Designing a minibinder for a bacterial globin

The target is a bacterial globin: MTPYHKLGGAEGVQELVNNFYEIMDTDPKASKCRAIHASSLESANKKLFMFLSGWLGGPSLYIEKYGHPRMRKRHFPFKIGFAERDEWLYCMRKAMDMKNLKPEFDKELWGAFERFAEHMRNQDF

The starting binder is a 67-residue minibinder: NIYSPAQLEWYRQNQHQIFDMAETIKAMADRGLITRKQMERLLDDVDDAIDAGIRQAGEDEARRAAQ

A model of the two together, with the target as the first chain:
Amino acid sequence: MTPYHKLGGAEGVQELVNNFYEIMDTDPKASKCRAIHASSLESANKKLFMFLSGWLGGPSLYIEKYGHPRMRKRHFPFKIGFAERDEWLYCMRKAMDMKNLKPEFDKELWGAFERFAEHMRNQDF
Amino acid sequence: NIYSPAQLEWYRQNQHQIFDMAETIKAMADRGLITRKQMERLLDDVDDAIDAGIRQAGEDEARRAAQ
Repeated sequence: MTPYHKLGGAEGVQELVNNFYEIMDTDPKASKCRAIHASSLESANKKLFMFLSGWLGGPSLYIEKYGHPRMRKRHFPFKIGFAERDEWLYCMRKAMDMKNLKPEFDKELWGAFERFAEHMRNQDF
Repeated sequence: NIYSPAQLEWYRQNQHQIFDMAETIKAMADRGLITRKQMERLLDDVDDAIDAGIRQAGEDEARRAAQ
């Protein structure tokens, strides 16, 4: 059973992403991560939903539309340092807590997000 | 859609290994085992390998359909 299925499929992944960006938009502890995003989070929400769907073992929605992400470019036109990575993970941790996942699955999924967020970091500071 | 079903399946099956390879290359640069310039060239090679794997998956699909 894939992480995608364990999250509740498309509906579950969308709920996670919605809560994640709501936290980023409203929680002052995520202000640096929020600042590197556009004034509207709608596009980011759609793209993260599409990417996570494929990443977690569901439909490859992101690459169907945009092609594979380029490893050299790190996929963001803006600086993502340690603070932005940590705040991204802060928002994701809170969003995951709202879902009350089984402890073993929560640990597995969190480890995957930690690795994903480090992959997105493109600054050594 | 940019990719055929076989190409999407290839990417789905390999995406985590690709991420792991890229992270290993970055870790080598962070530890000073390779230069930043060497890291960038190796990441370009990873992207080229992805393109080649996707292309091969499409060619294999077309060959099977012709049989």

On the target, the site takes in a helical patch around G54 and W55, a stretch running from I63 through the H68 to R70 loop and on to R72, and a helix bearing R115, F116, E118 and H119. The binder meets it with two helices and an N-terminal loop.

All structures and binding outcomes here come from computation, not measurement. Each round makes one or more replacements in the binder and compares the result with the reference, meaning the best design so far.

Round 1. Problem: Binder R36, in helix 2, forms a salt bridge with target D124. Does R36K damage binding? Solution: It doesn't; predicted binding is stable, and the reference stays. The lysine keeps the positive charge but finds no lasting partner on the target, which suggests that this salt bridge contributes little.

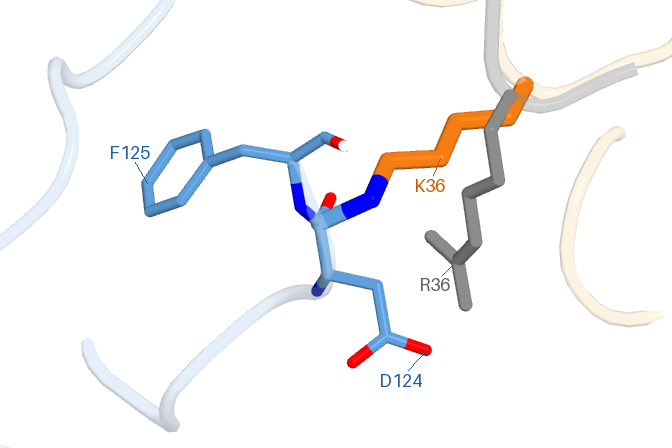
R36K beside target D124 and F125, with the old side chain in gray, the new one in orange and target residues in blue. Only one of the repeated predictions is pictured each time, with dashes for its possible hydrogen bonds; the text follows the consensus of the predictions, so the two can differ.

Round 2. Problem: Binder I54, in helix 2, only grazes target H68. Does I54S weaken binding? Solution: Yes, it is predicted to, so I54 stays. The variant cannot be placed reliably on the target. Such a faint contact hardly explains the loss; the isoleucine may instead support the binder's own fold in a way that a small, polar serine cannot.

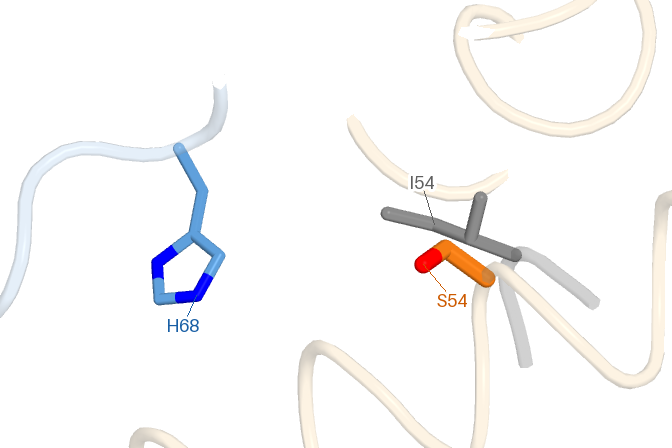
I54S near target H68.

Round 3. Problem: Binder D47, in helix 2, rests against target H68, R70 and M71 and hydrogen-bonds to the backbone of M71 and R72. Does the D47M variant bind more tightly than the reference? Solution: No; predicted binding is far weaker, and D47 stays. No dependable complex emerges. A carboxylate is a good acceptor for backbone NH groups, and methionine probably cannot hold this stretch of the target in the same way.

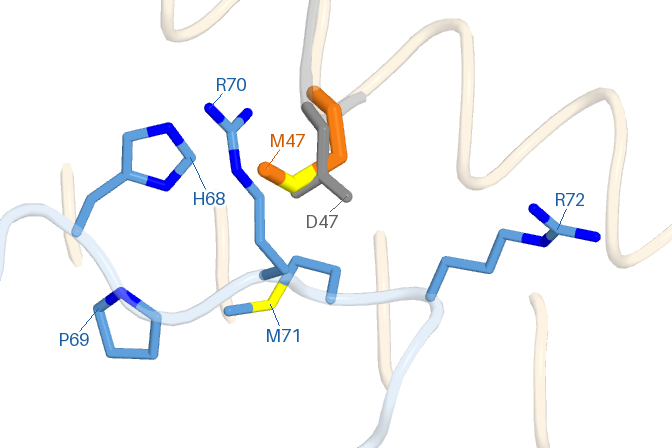
D47M, laid onto the reference pose, with target H68, P69, R70, M71 and R72.

Round 4. Problem: Binder D51, in helix 2, hydrogen-bonds to target H68 and pairs with the charge of target R70. Is D51E an upgrade? Solution: No, it is predicted to be a sideways move and is not carried forward. The longer glutamate simply leans on target H68, and the bridge from binder R36 to target D124 also disappears. These polar links seem dispensable, though new packing between binder V46 and target M71 may compensate.

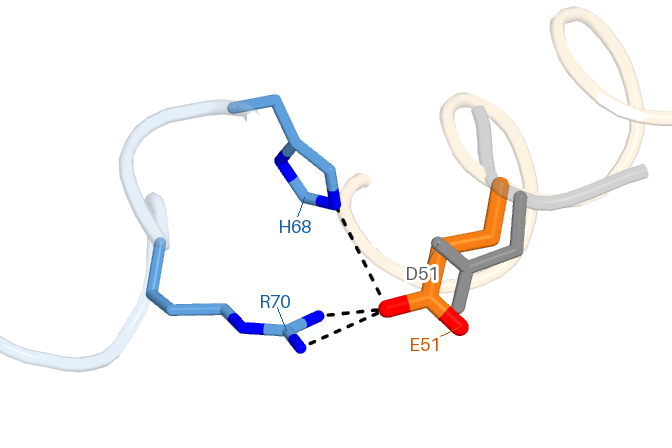
D51E with target H68 and R70.

Round 5. Problem: Binder Q15, in helix 1, hydrogen-bonds to the backbone of target G54 and lies against target W55. Does Q15A cost us anything? Solution: Yes, a great deal of predicted binding is lost, so Q15 stays. The variant's position on the target becomes uncertain. Alanine has neither the amide for the hydrogen bond nor the reach to cover the tryptophan, and either loss could matter.

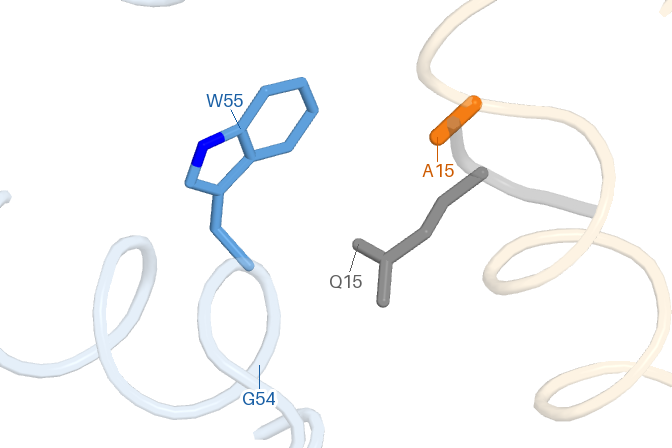
Q15A with target G54 and W55.

Round 6. Problem: Binder E23, in helix 1, sits close to another negative charge, target E118. Does E23Y damage binding? Solution: It doesn't; predicted binding improves, and this variant becomes the reference. The tyrosine lies against target R115 and E118, while binder V46 gains contact with target M71. The benefit probably comes from removing a repulsion and offering a broad ring to the long side chains opposite.

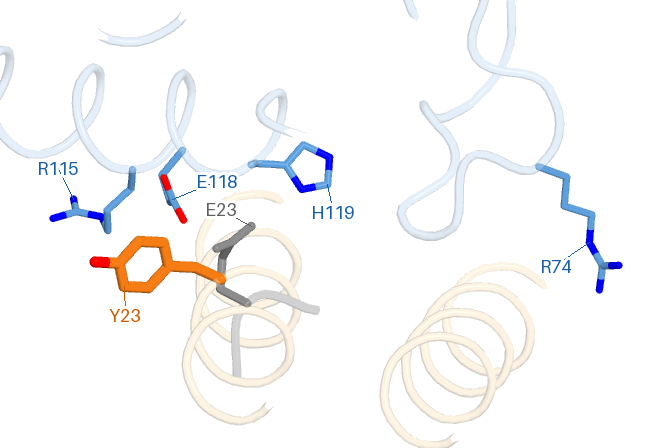
E23Y among target R74, R115, E118 and H119.

Round 7. Problem: Binder Q15 still bonds to the backbone of target G54 and touches target W55. Does Q15F weaken binding? Solution: Yes, predicted binding falls sharply, and the reference is unchanged. The ring does nestle against target F51, G54 and W55, but it cannot make the hydrogen bond. Since a small and a large nonpolar residue both fare badly here, that bond looks like the glutamine's main contribution.

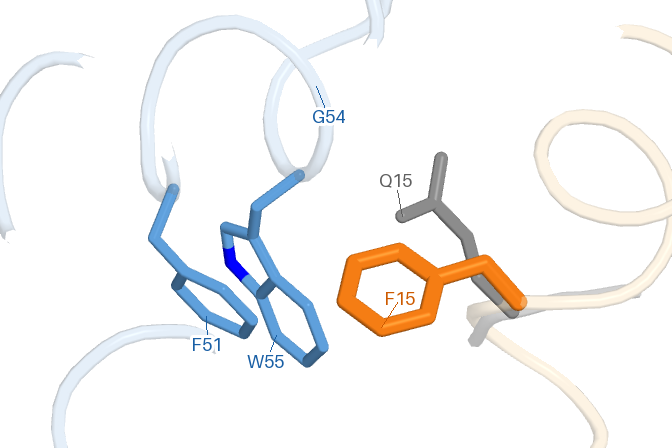
Q15F with target F51, G54 and W55.

Round 8. Problem: Binder I18 and A22, in helix 1, touch target M71, while binder D51 makes polar contacts with target H68 and R70. Does a variant with I18E, A22V and D51Y bind more tightly? Solution: No; computed binding is far weaker, and none of these is kept. There is no trustworthy pose to inspect. Placing a charge beside the greasy target M71 is a plausible cause, as is added bulk, but this round cannot separate them.

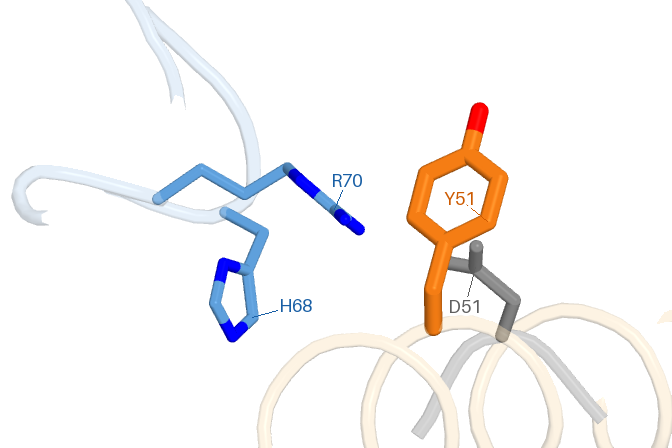
D51Y with target H68 and R70.

Round 9. Problem: In binder helix 2, L43 touches target M71 and R72, D44 forms salt bridges with target R72 and R74, and D47 bonds to the target backbone at M71 and R72. Is the combination of L43D, D44H and D47T an upgrade? Solution: No, it is a steep predicted downgrade and is dropped. No convincing complex forms in the model. Hydrophobic packing, charge pairing and backbone bonding are probably disturbed together, so no single replacement can be blamed.

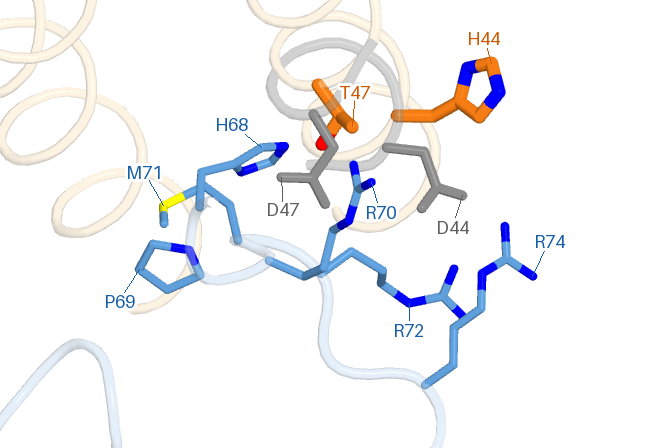
D47T and D44H, laid onto the reference pose, with target H68 through R72 and R74.

Round 10. Problem: Binder L8, in helix 1, sits against target I63 and E64. Does L8I cost us anything? Solution: No, it gains predicted binding and joins the reference. Isoleucine touches the same residues, so local contacts do not explain the gain. Elsewhere, binder Y11 reaches target P69, and binder K26 pairs with target E118 and touches target H119. Binder Y3 loses target I63, and binder I18 and A22 lose target M71. The differently branched side chain may shift how the whole helix sits.

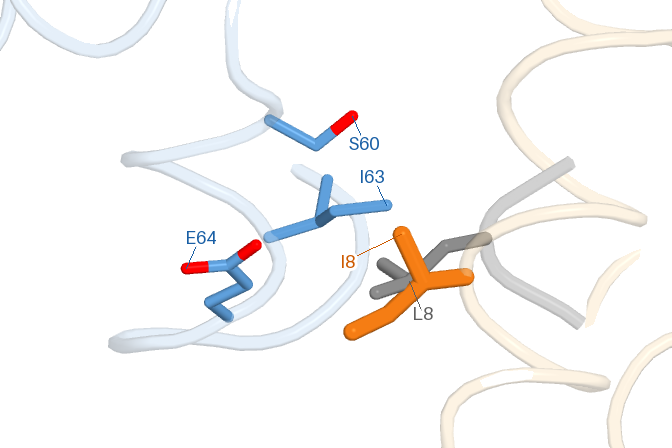
L8I with target S60, I63 and E64.

Round 11. Problem: In binder helix 1, Y11 lies against target I63, H68 and P69, while binder N14 has no consistent partner. Binder I50, in helix 2, touches target H68. Do Y11H, N14R and I50V together damage binding? Solution: They don't; predicted binding improves, and all three enter the reference. Binder H11 keeps the tyrosine's packing and adds a hydrogen bond to target H68, as binder D51 gives up its own. Binder V50 still touches that histidine, and R14 remains unengaged. The new bond is a tempting explanation, but its effect is not isolated.

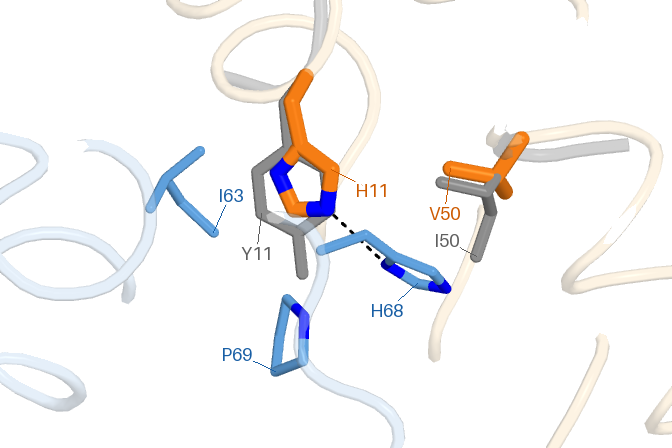
Y11H and I50V with target I63, H68 and P69.

Round 12. Problem: Binder D51 now holds just its salt bridge with target R70. Does D51Q weaken binding? Solution: No, predicted binding looks unaffected, and the reference keeps D51. The neutral glutamine loses the bridge and merely brushes target H68. Together with D51E, this suggests that the charge pair is optional.

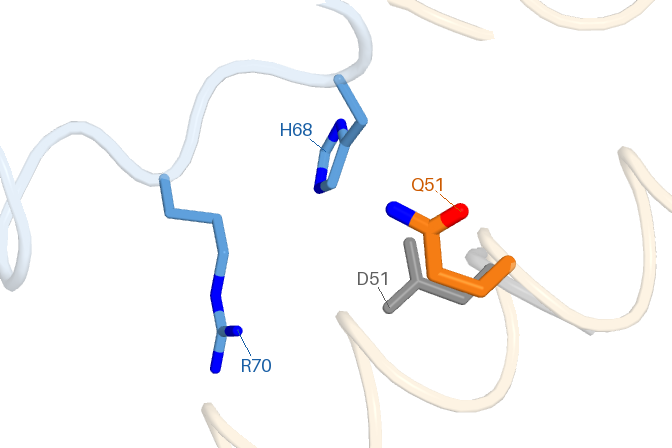
D51Q with target H68 and R70.

Round 13. Problem: Binder R36 still pairs with target D124. Does R36K, made in the current reference, give tighter binding? Solution: No, computed binding is essentially unchanged, so R36 stays. The lysine drops the salt bridge and only skims target N122. Seeing the same outcome in two backgrounds strengthens the inference that this contact bears little load.

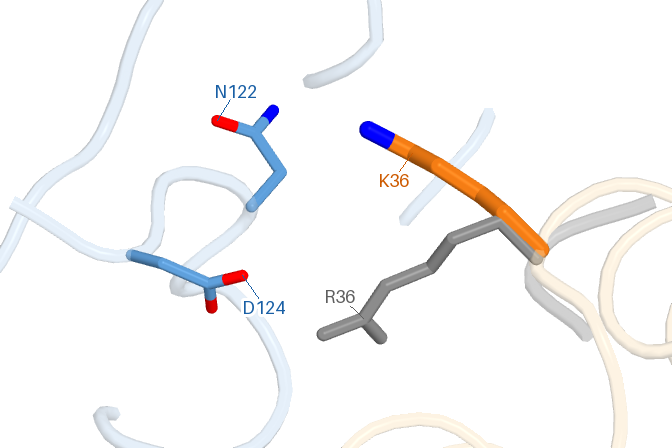
R36K with target N122 and D124.

Round 14. Problem: Binder F19, in helix 1, tucks against target R115, F116 and H119. Is F19Y an upgrade? Solution: No, it is a predicted downgrade, and F19 stays. The tyrosine contacts target F51, W55, M71, F116 and H119, but binder H11 loses its bond to target H68 and its contact with target P69. The added hydroxyl may be costly to bury in this largely nonpolar pocket and may nudge the helix out of place.

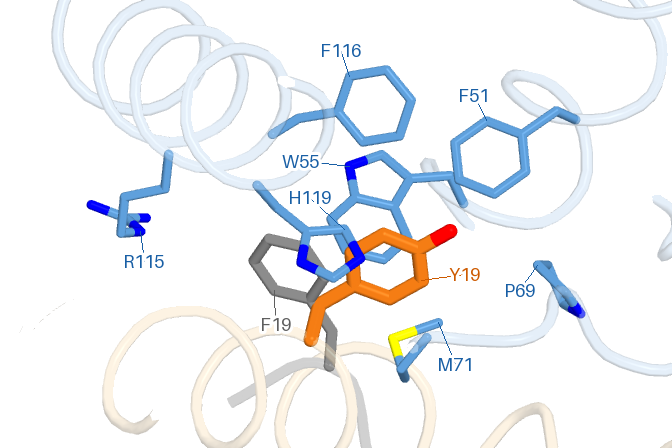
F19Y among target F51, W55, M71, R115, F116 and H119.

Round 15. Problem: Binder D51 forms its salt bridge with target R70. Does D51Y, on its own, cost us anything? Solution: Yes, predicted binding drops, and the replacement is set aside. The tyrosine rests on target H68 and hydrogen-bonds to target R70, while binder H11 parts from target P69 and binder Y23 from target H119. Glutamate and glutamine also lack the bridge and are tolerated, so the ring's bulk is the likelier problem.

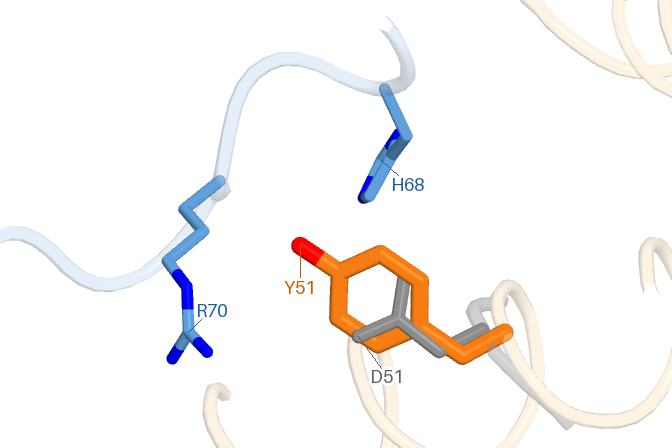
D51Y beside target H68 and R70.

Round 16. Problem: In helix 1, binder R12 and A22 lightly touch target S60 and H119 respectively, and binder D20 forms a salt bridge with target R115. Do R12A, D20P and A22R together damage binding? Solution: They do; predicted binding suffers badly, and the reference stands. The model finds no reliable binding arrangement. Proline tends to break helices, and arginine may not fit where alanine does, though their separate effects are unknown.

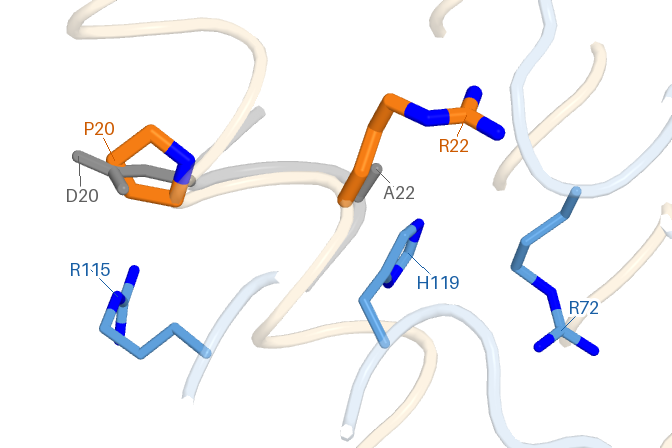
A22R and D20P, laid onto the reference pose, with target R72, R115 and H119.

Round 17. Problem: Binder F19 presents its ring to target R115, F116 and H119. Does F19Q weaken binding? Solution: Yes, by a large predicted margin, so F19 is retained. The glutamine touches and hydrogen-bonds to target W55 but leaves the ring's former partners behind. Read alongside the milder loss with tyrosine, this suggests that the pocket prefers an aromatic side chain without a polar group.

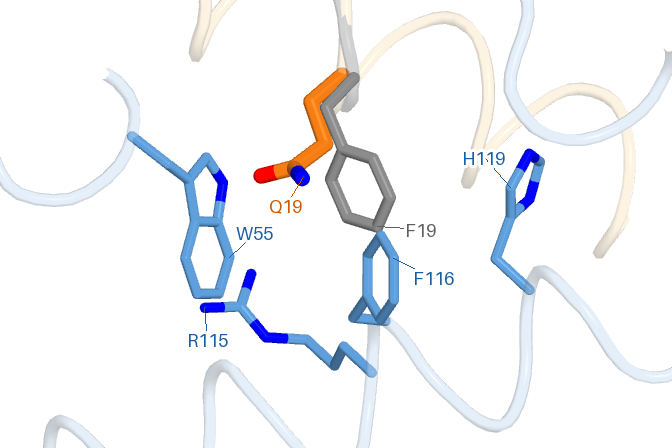
F19Q with target W55, R115, F116 and H119.

Round 18. Problem: In helix 1, binder H16 lies against target W55 and bonds to its backbone, and binder D20 pairs with target R115. Binder K26 pairs with target E118, touches target H119 and bonds to the target backbone at E118 and R121. Does a variant with H16E, D20E and K26R bind more tightly? Solution: No; predicted binding is far weaker, and none is kept. The new glutamates hardly reach target W55 and R115, and the arginine turns to the backbone of target M71, near the like charge of target R74. Several supports of helix 1 appear to loosen at once, and their shares cannot be separated.

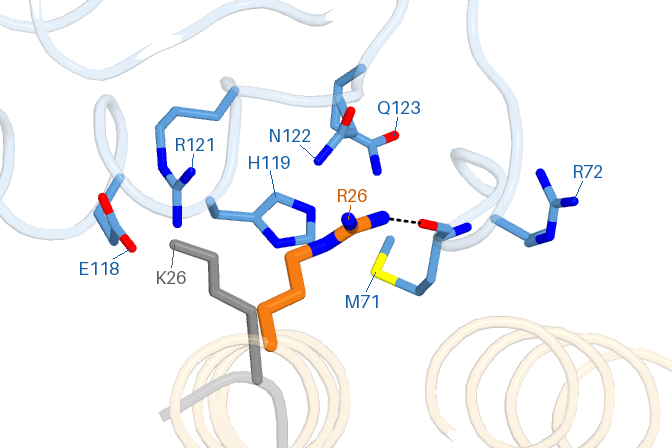
K26R with target M71, R72, E118, H119 and R121.

The best design overall is the reference from round 11, carrying E23Y, L8I, Y11H, N14R and I50V. It is predicted to bind far better than the start, and its interface is modelled with confidence.

Its sequence is: NIYSPAQIEWHRQRQHQIFDMAYTIKAMADRGLITRKQMERLLDDVDDAVDAGIRQAGEDEARRAAQ

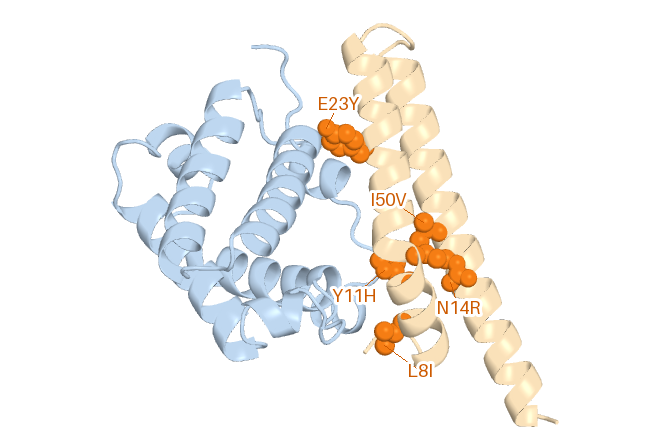
The whole final complex, with the target in pale blue, the binder in pale orange and the side chains that differ from the start as orange spheres.

So what does this target want from a binder? Along helix 1, the predictions favor glutamine at position 15, where it can hydrogen-bond to the backbone of target G54, and phenylalanine at 19, against target F116 and H119. At position 23, facing target R115 and E118, they prefer tyrosine to glutamate, and at 8 they prefer isoleucine to leucine. Binder H11, H16, D20 and K26 make well-matched polar contacts, although the evidence for each comes only from combined replacements.

On helix 2, the predictions favor aspartate at position 47. It bonds to the target backbone in the starting design and engages target H68 and R70 in the final one. Isoleucine at 54 is also worth keeping despite its slight contact. There is more freedom at 36, which accepts lysine, and at 51, which accepts glutamate or glutamine.

The predictions argue against nonpolar residues at binder position 15, polar groups at 19, methionine at 47, a bulky ring at 51 and an acid at 23 opposite target E118. They also warn against judging a side chain by how much it touches: Q15F and F19Y both reach new target residues, yet both lower predicted binding.